User: An aspartate on one helix of this HEPN domain-containing protein takes hydrogen bonds from a nanobody's CDR2 loop. What surrounds it?

Target: MRPHLEKARQSLRSAGLLLQAADFDGAVNRAYYACYDAARAVLETIAHLDTREVKTHAGLIRLFNLKIVKPGLMPLAIGRLIGREEQLRLFADYGDGVQERAEAELAVVQATDFVTACADLIERDGGGMSP

Starting nanobody: QVQLQESGGGLVQPGGSLRLSCAASGFTSSVSSMSWVRQAPGEGREWVSRILKYTGYAYYADSVKGRFTIARDNVKNTLYLLMDSLKSDDTAVYYCARTVLDYSTGEWQDYWGQGTQVTVSS

Co-folded model of the target and the binder:
């Protein structure tokens, strides 16, 4: 199992628990980091890049867009989700407002689509798939 | 109570078409993806197609690409598999499946239907 993909799935689990506990800022935070780690797994597996050399979150997202989305390896509607999740995370971490349930639930559903698409891309490249 | 029930299987000649349906009940908005999986006699389960919950993007196994189409009707809470240009090696029991993140436990759960038989023979 890819270490970053495993971490992504763990973060989605944490986001779900945080939703149940009504910690919506926390749920948004975990949803973003799930996307971040899934994107790292794709970049390392599909683009053969060492993501340890990427120093910023924005840099990782730009590299993902350049190497995965722009060449058509992932549809734009899915690929842009990580950027949306980062904006929500920044608002949750540093903004004056508090996330609401509907916003946090949407963030988790969007992150789930993104992580699923990343896992499917990696597994298709390796020749296997599970439901 | 979560339930998945497939229908629409049957006997068809090579080159024929079928539409499978999967009615779902008891699921929440936490469903992460919906899938068709098949099992031929004496073989393990093989995924066929997946559709994502938020974006609706669809994936297909190479063996069915261009011949099968996955679709969903969110109002009826029903998943479809449209099968065209059927071949004898498409003979299998077809299951619908859902992978769900249960927010109350934090666990990923797979739910499976009972299956519907598709037989392609000349």
């Amino acid at each position: 199992m890819r270490p970053h993909l495993e971490k992504a799935r763990q973060s989605l689990r944490s986001a779900g628990l945080l939703l149940q506990a009504a910690d919506f800022d926390g749920a948004v935070n975990r949803a973003y980091y799930a996307c971040y780690d899934a994107a790292r797994a794709v970049l390392e597996t599909i683009a053969h890049l060492d993501t340890r050399e990427v120093k910023t979150h924005a840099g990782l997202i730009r590299l993902f867009n350049l190497k995965i989305v722009k060449p058509g390896l992932m549809p734009l509607a899915i690929g842009r989700l990580i950027g949306r999740e980062e904006q929500l995370r920044l608002f949750a971490d540093y903004g004056d407002g508090v996330q609401e349930r509907a916003e946090a639930e949407l963030a988790v559903v969007q992150a789930t689509d993104f992580v699923t698409a990343c896992a499917d891309l990696i597994e298709r490249d390796g020749g296997g798939m599970s439901p | 109570q979560v339930q998945l029930q497939e229908s629409g299987g049957g006997l068809v000649q090579p080159g024929g078409s079928l539409r499978l349906s999967c009615a779902a009940s008891g699921f929440t908005s936490s469903v992460s993806s919906m899938s068709w999986v098949r099992q031929a006699p004496g073989e393990g389960r093989e995924w066929v197609s997946r559709i994502l919950k938020y974006t609706g993007y669809a994936y297909y196994a190479d063996s069915v690409k261009g011949r099968f189409t996955i679709a969903r009707d969110n109002v009826k809470n029903t998943l479809y598999l449209l099968m065209d240009s059927l071949k004898s090696d498409d003979t299998a029991v077809y299951y619908c499946a859902r992978t769900v993140l249960d927010y109350s436990t934090g666990e990923w759960q797979d739910y499976w239907g009972q299956g519907t038989q598709v037989t392609v023979s000349s």

Model: That is target D113, numbering sequentially along each chain. Nearby, the binder's CDR3 covers the helix carrying target L12 and R13, and its framework meets the target's tail. Nothing here is measured: structures and outcomes alike are computed predictions.

User: The first trial is W108→F in CDR3, where tryptophan rests on target L12 and T112. What happens?

Model: It is predicted to boost binding greatly and becomes the current lead. Phenylalanine keeps target L12, leaves T112 and gains R9 and R13. The smaller ring probably fits better between the arginine side chains.

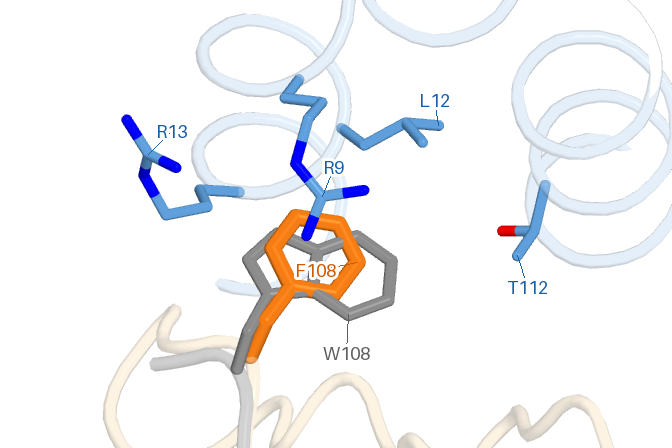
W108→F beside target R9, L12, R13 and T112, with the old side chain gray, the new orange and target residues blue. In every panel, a dashed line is a polar contact in that particular model; only those that persist from model to model count as bonds in the text.

User: And R50→N + Y54→L + G106→R? Binder R50 forms a salt bridge with target D120, Y54 lies against target L81, L106 and V109 and hydrogen-bonds to Q110 and D113, and G106 grazes target R13 and L17.

Model: This scores far below the current lead, with no reliable pose. Losing the salt bridge or the aromatic ring could be responsible, but neither is tested alone.

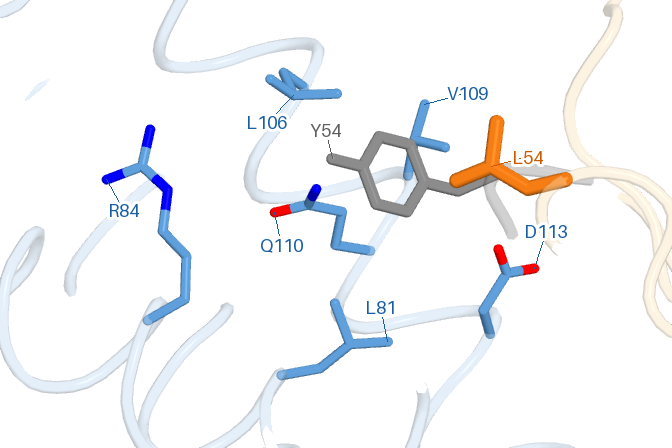
Y54→L among target L81, L106, V109, Q110 and D113.

User: What about T105→E + F108→W? The threonine brushes target L17, while the phenylalanine contacts target R9, L12 and R13.

Model: The modelled interaction gets much weaker, and the binder's placement is uncertain. That fits the earlier preference for phenylalanine, though glutamate may contribute.

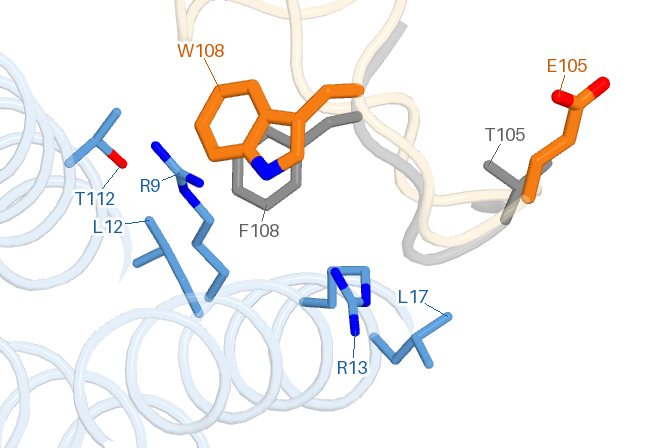
F108→W and T105→E near target R9, L12, R13 and L17.

User: How does Y57→H + S104→T + F108→P fare? Besides changing that phenylalanine, it replaces a tyrosine on target P75 and I78 and a serine skimming target L17 and Q20.

Model: It is predicted to diminish binding sharply, leaving no dependable contacts to inspect. Proline removes the ring and constrains the backbone, one plausible cause among these swaps.

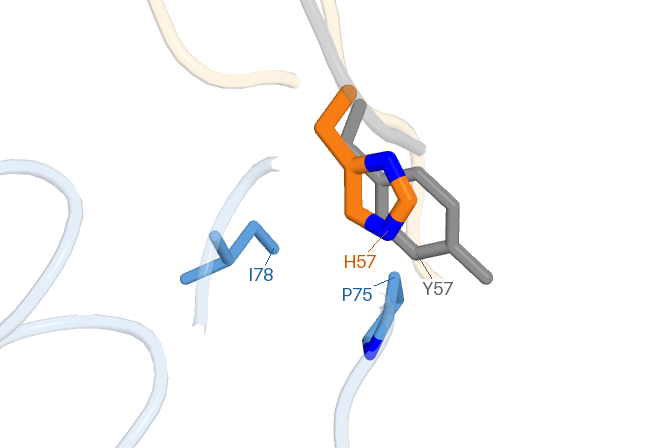
Y57→H, overlaid on the earlier design's pose, by target P75 and I78.

User: Next is S35→G + G56→Q + S104→R. In order, the old residues contact target P131, graze D113, and skim L17 and Q20.

Model: The variant scores far below the current lead, without a settled pose. Glycine at binder position 56 may permit a CDR2 turn that glutamine strains, but that is conjecture.

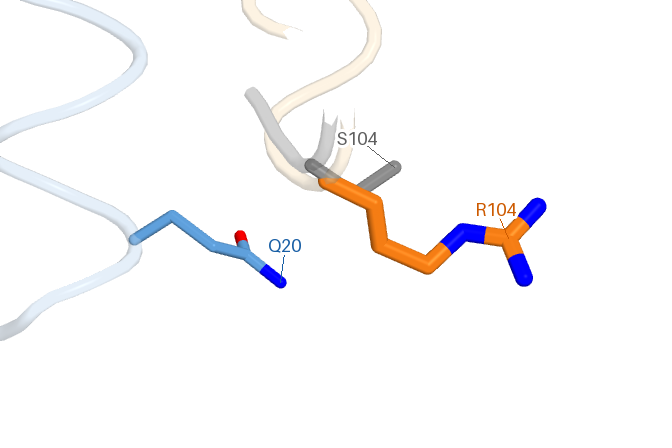
S104→R near target Q20.

User: What of S35→Y + S104→Y + G106→N, changing those same serines and the glycine beside target R13 and L17?

Model: Predicted binding diminishes greatly, and no trustworthy arrangement emerges. Each swap enlarges a small residue, so crowding is possible.

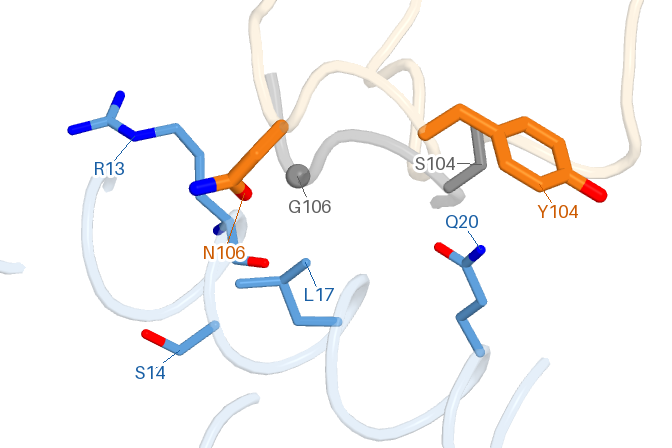
G106→N and S104→Y by target R13, S14, L17 and Q20.

User: And L52→M alone? This CDR2 leucine nestles against target I78, D113 and T116.

Model: The modelled interaction gets weaker. Methionine keeps target D113 and T116 but trades I78 for A117, and binder S35 loses target P131. Branched leucine seems to fill this space better than a longer, flexible chain.

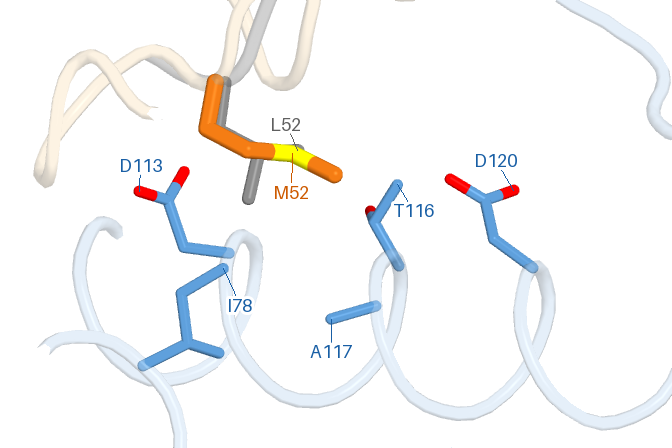
L52→M among target I78, D113, T116 and A117.

User: What does S30→G + K53→Q + T99→E do? The serine has no steady contact, the lysine's backbone hydrogen-bonds to target D113, and the threonine grazes target P131.

Model: It scores above the current lead and replaces it. Binder E99 forms a salt bridge with target R9, and Q53 keeps the backbone bond. Along the target's tail, binder Y57 and Y59 gain contacts while S35, R50 and W112 lose some. The new charge pair is a likely contributor, though no swap is isolated.

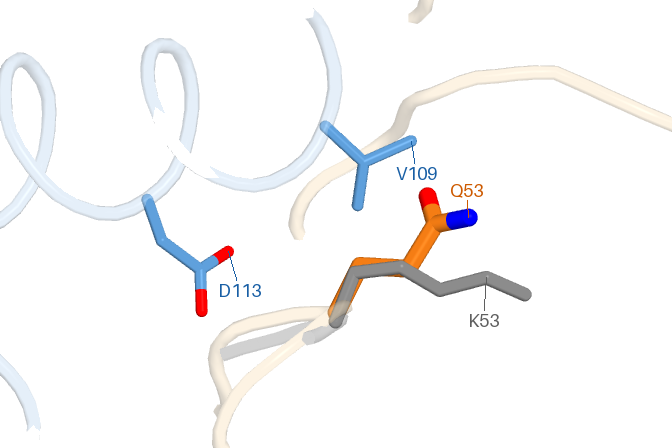
K53→Q beside target V109 and D113.

User: From there, what about L52→N? The leucine now sits on target D113 and T116.

Model: The modelled interaction gets far weaker, with no reliable pose. Asparagine is similar in size but polar. Taken with methionine's result, this suggests the position needs both hydrophobicity and leucine's shape.

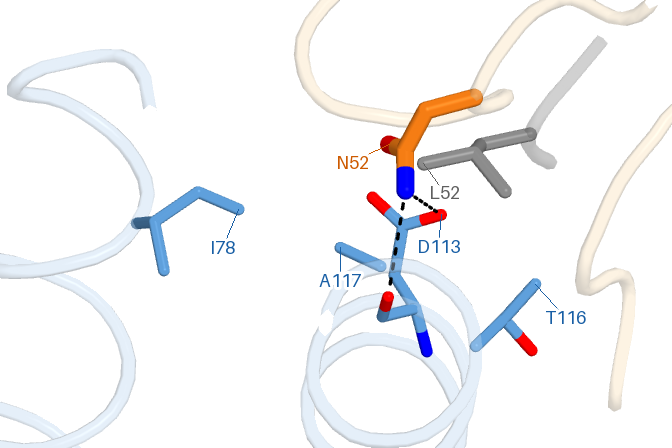
L52→N near target I78, D113, T116 and A117.

User: And Y59→L, where tyrosine lies along target M129, S130 and P131?

Model: It scores about level, so the current lead stays. Leucine retains only target M129, and binder W47, Y54 and T55 each shed a contact. The ring's hold on the tail apparently matters little.

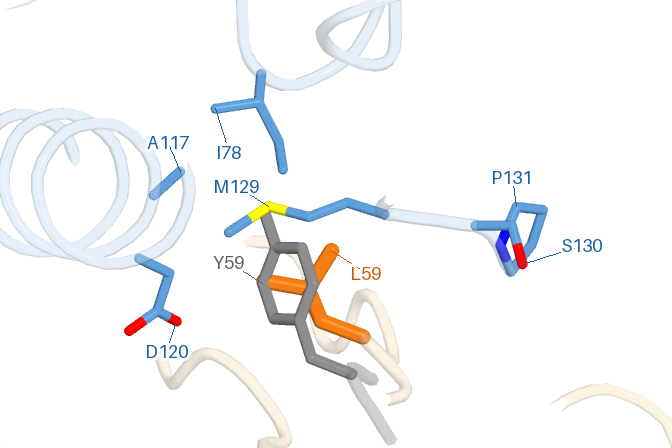
Y59→L with target I78, A117, M129, S130 and P131.

User: Consider L52→N + G56→E + Y103→L. The leucine contacts target D113 and T116, the glycine brushes D113, and the tyrosine covers target G16, L19 and V108.

Model: The combination is predicted to diminish binding severely, and its pose is unresolved. L52→N already does that alone, so the other swaps cannot be judged.

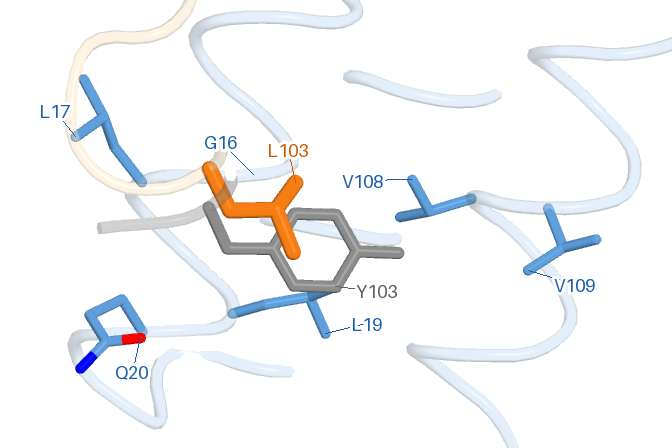
Y103→L, overlaid on the earlier design's pose, by target G16, L19 and V108.

User: How about Y54→S + L101→I? The tyrosine spans the target patch around L81, V109 and Q110, and the leucine rests on target L12 and R13.

Model: This scores far below the current lead, with no clear placement. Serine is probably too short to cover that patch, while isoleucine's branching near the backbone may also disturb CDR3.

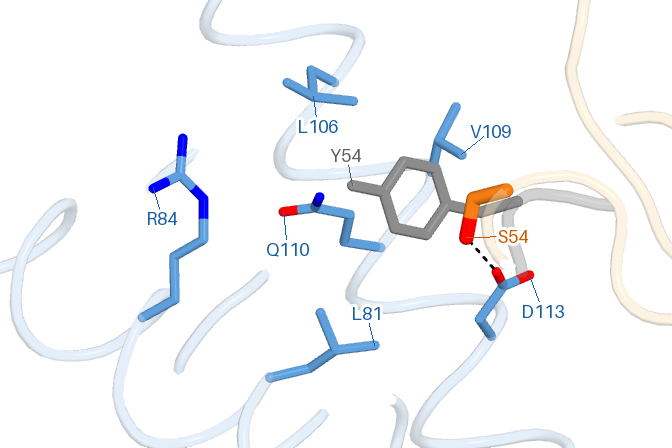
Y54→S among target L81, L106, V109, Q110 and D113.

User: And T55→I + Y59→E + G106→L? The threonine touches target I78 and hydrogen-bonds to D113, the tyrosine lines the tail, and the glycine's backbone bonds to target R13.

Model: A much weaker modelled interaction follows, with uncertain geometry. Isoleucine has no hydroxyl to offer target D113, and leucine could crowd R13; either might explain it.

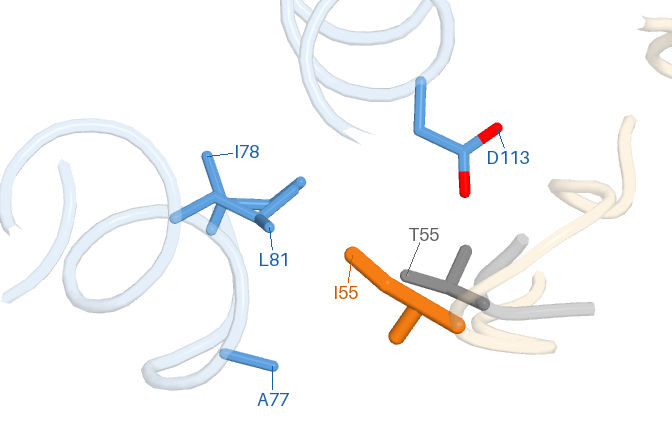
T55→I near target A77, I78, L81 and D113.

User: What follows from Y57→T + S104→E? The tyrosine contacts target P75, I78 and P131, and the serine skims target L17 and Q20.

Model: The pair scores below the current lead. Threonine keeps only target I78, and glutamate remains peripheral. Binder W47 shifts from target M129 to R124, and binder Y59 loses part of the tail. Which swap is responsible is unclear.

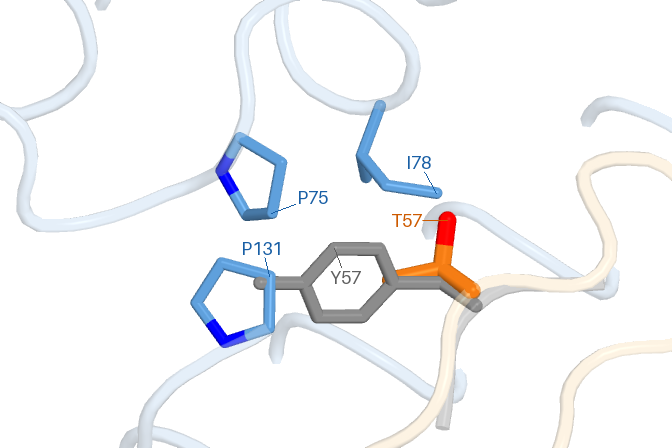
Y57→T beside target P75, I78 and P131.

User: Then Y57→V alone, replacing the same ring on the same target residues?

Model: Predicted binding is essentially unchanged, and the current lead stays. Valine also keeps only target I78, while binder D62 and K65 lose the tail and Y54 loses its packing against target D113. The ring thus looks dispensable, suggesting that the previous trial's loss reflects threonine's polarity or the added glutamate.

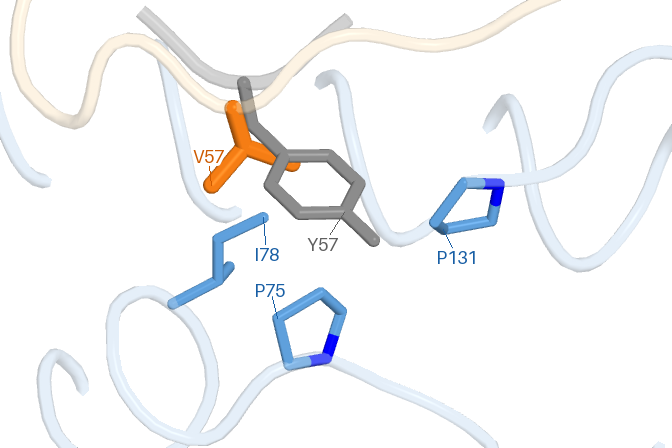
Y57→V beside target P75, I78 and P131.

User: What about Y57→A + L101→D + E107→G? Along with that tyrosine, this changes the leucine on target L12 and R13 and a glutamate salt-bridged to R13.

Model: The modelled interaction gets far weaker, and no pose is convincing. Putting charge against target L12 and deleting a salt bridge are both plausible costs.

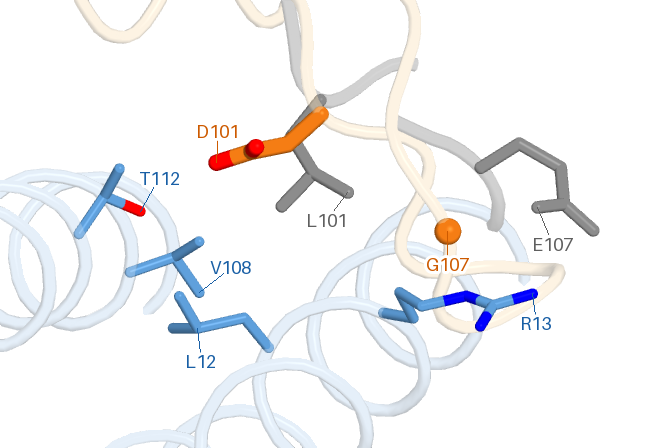
L101→D and E107→G, overlaid on the earlier design's pose, near target L12 and R13.

User: And S104→D + G106→D? The serine lightly touches target L17 and Q20, and the glycine has its backbone bond to target R13.

Model: It scores far below the current lead, without dependable contacts. A nearby arginine evidently does not guarantee that acids help; perhaps the loop needs glycine's flexibility, or the charges repel binder E107.

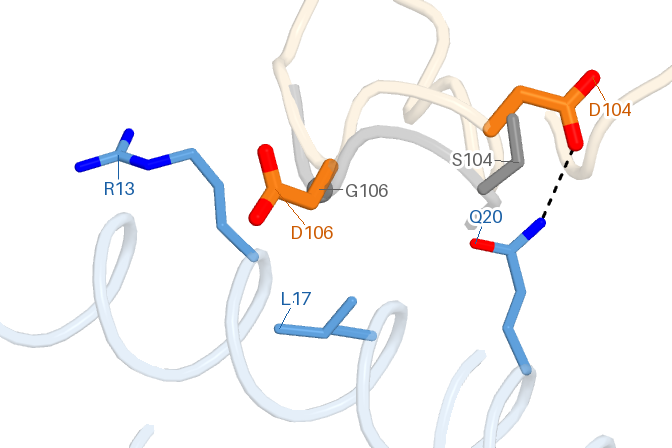
G106→D and S104→D by target R13, L17 and Q20.

User: How does S33→T + Q109→I fare? Neither binder residue, in CDR1 and CDR3 respectively, steadily touches the target.

Model: It is predicted to boost binding and becomes the current lead. Threonine just reaches target T112 and T116, while isoleucine makes no steady contact. Binder Y59 gains target A117, and binder K65 loses target P131. These small shifts do not clearly explain the gain.

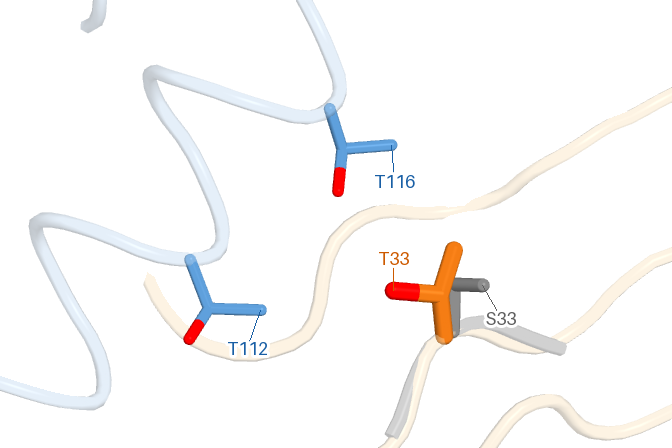
S33→T near target T112 and T116.

User: Which design ranks best overall?

Model: The one carrying S30→G + S33→T + K53→Q + T99→E + W108→F + Q109→I. It scores far above the start, with a confidently predicted interface.

Its sequence: QVQLQESGGGLVQPGGSLRLSCAASGFTSGVSTMSWVRQAPGEGREWVSRILQYTGYAYYADSVKGRFTIARDNVKNTLYLLMDSLKSDDTAVYYCAREVLDYSTGEFIDYWGQGTQVTVSS

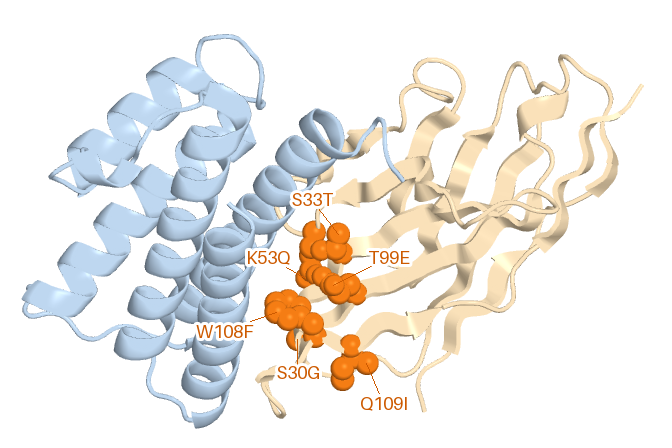
The final complex, with the target pale blue, the binder pale orange and side chains differing from the start as orange spheres.

User: So what does this target want from a binder?

Model: In CDR2, the predictions favor leucine at 52, within a loop whose backbone and T55 hydroxyl hydrogen-bond to target D113. The best design also keeps aromatic Y54 on the target's L81 patch and positive R50 opposite target D120. Binder positions 57 and 59 each tolerate a smaller hydrophobic residue, and contacts with the target's tail appear optional.

In CDR3, they favor phenylalanine over tryptophan at 108. Hydrophobic L101 and Y103, flexible G106, and acidic E99 and E107 facing target R9 and R13 complete the interface, although those positions are tested only in combinations.

The predictions argue against asparagine or methionine at binder position 52 and, less certainly, against shrinking Y54, charging position 101 or enlarging G56 and G106.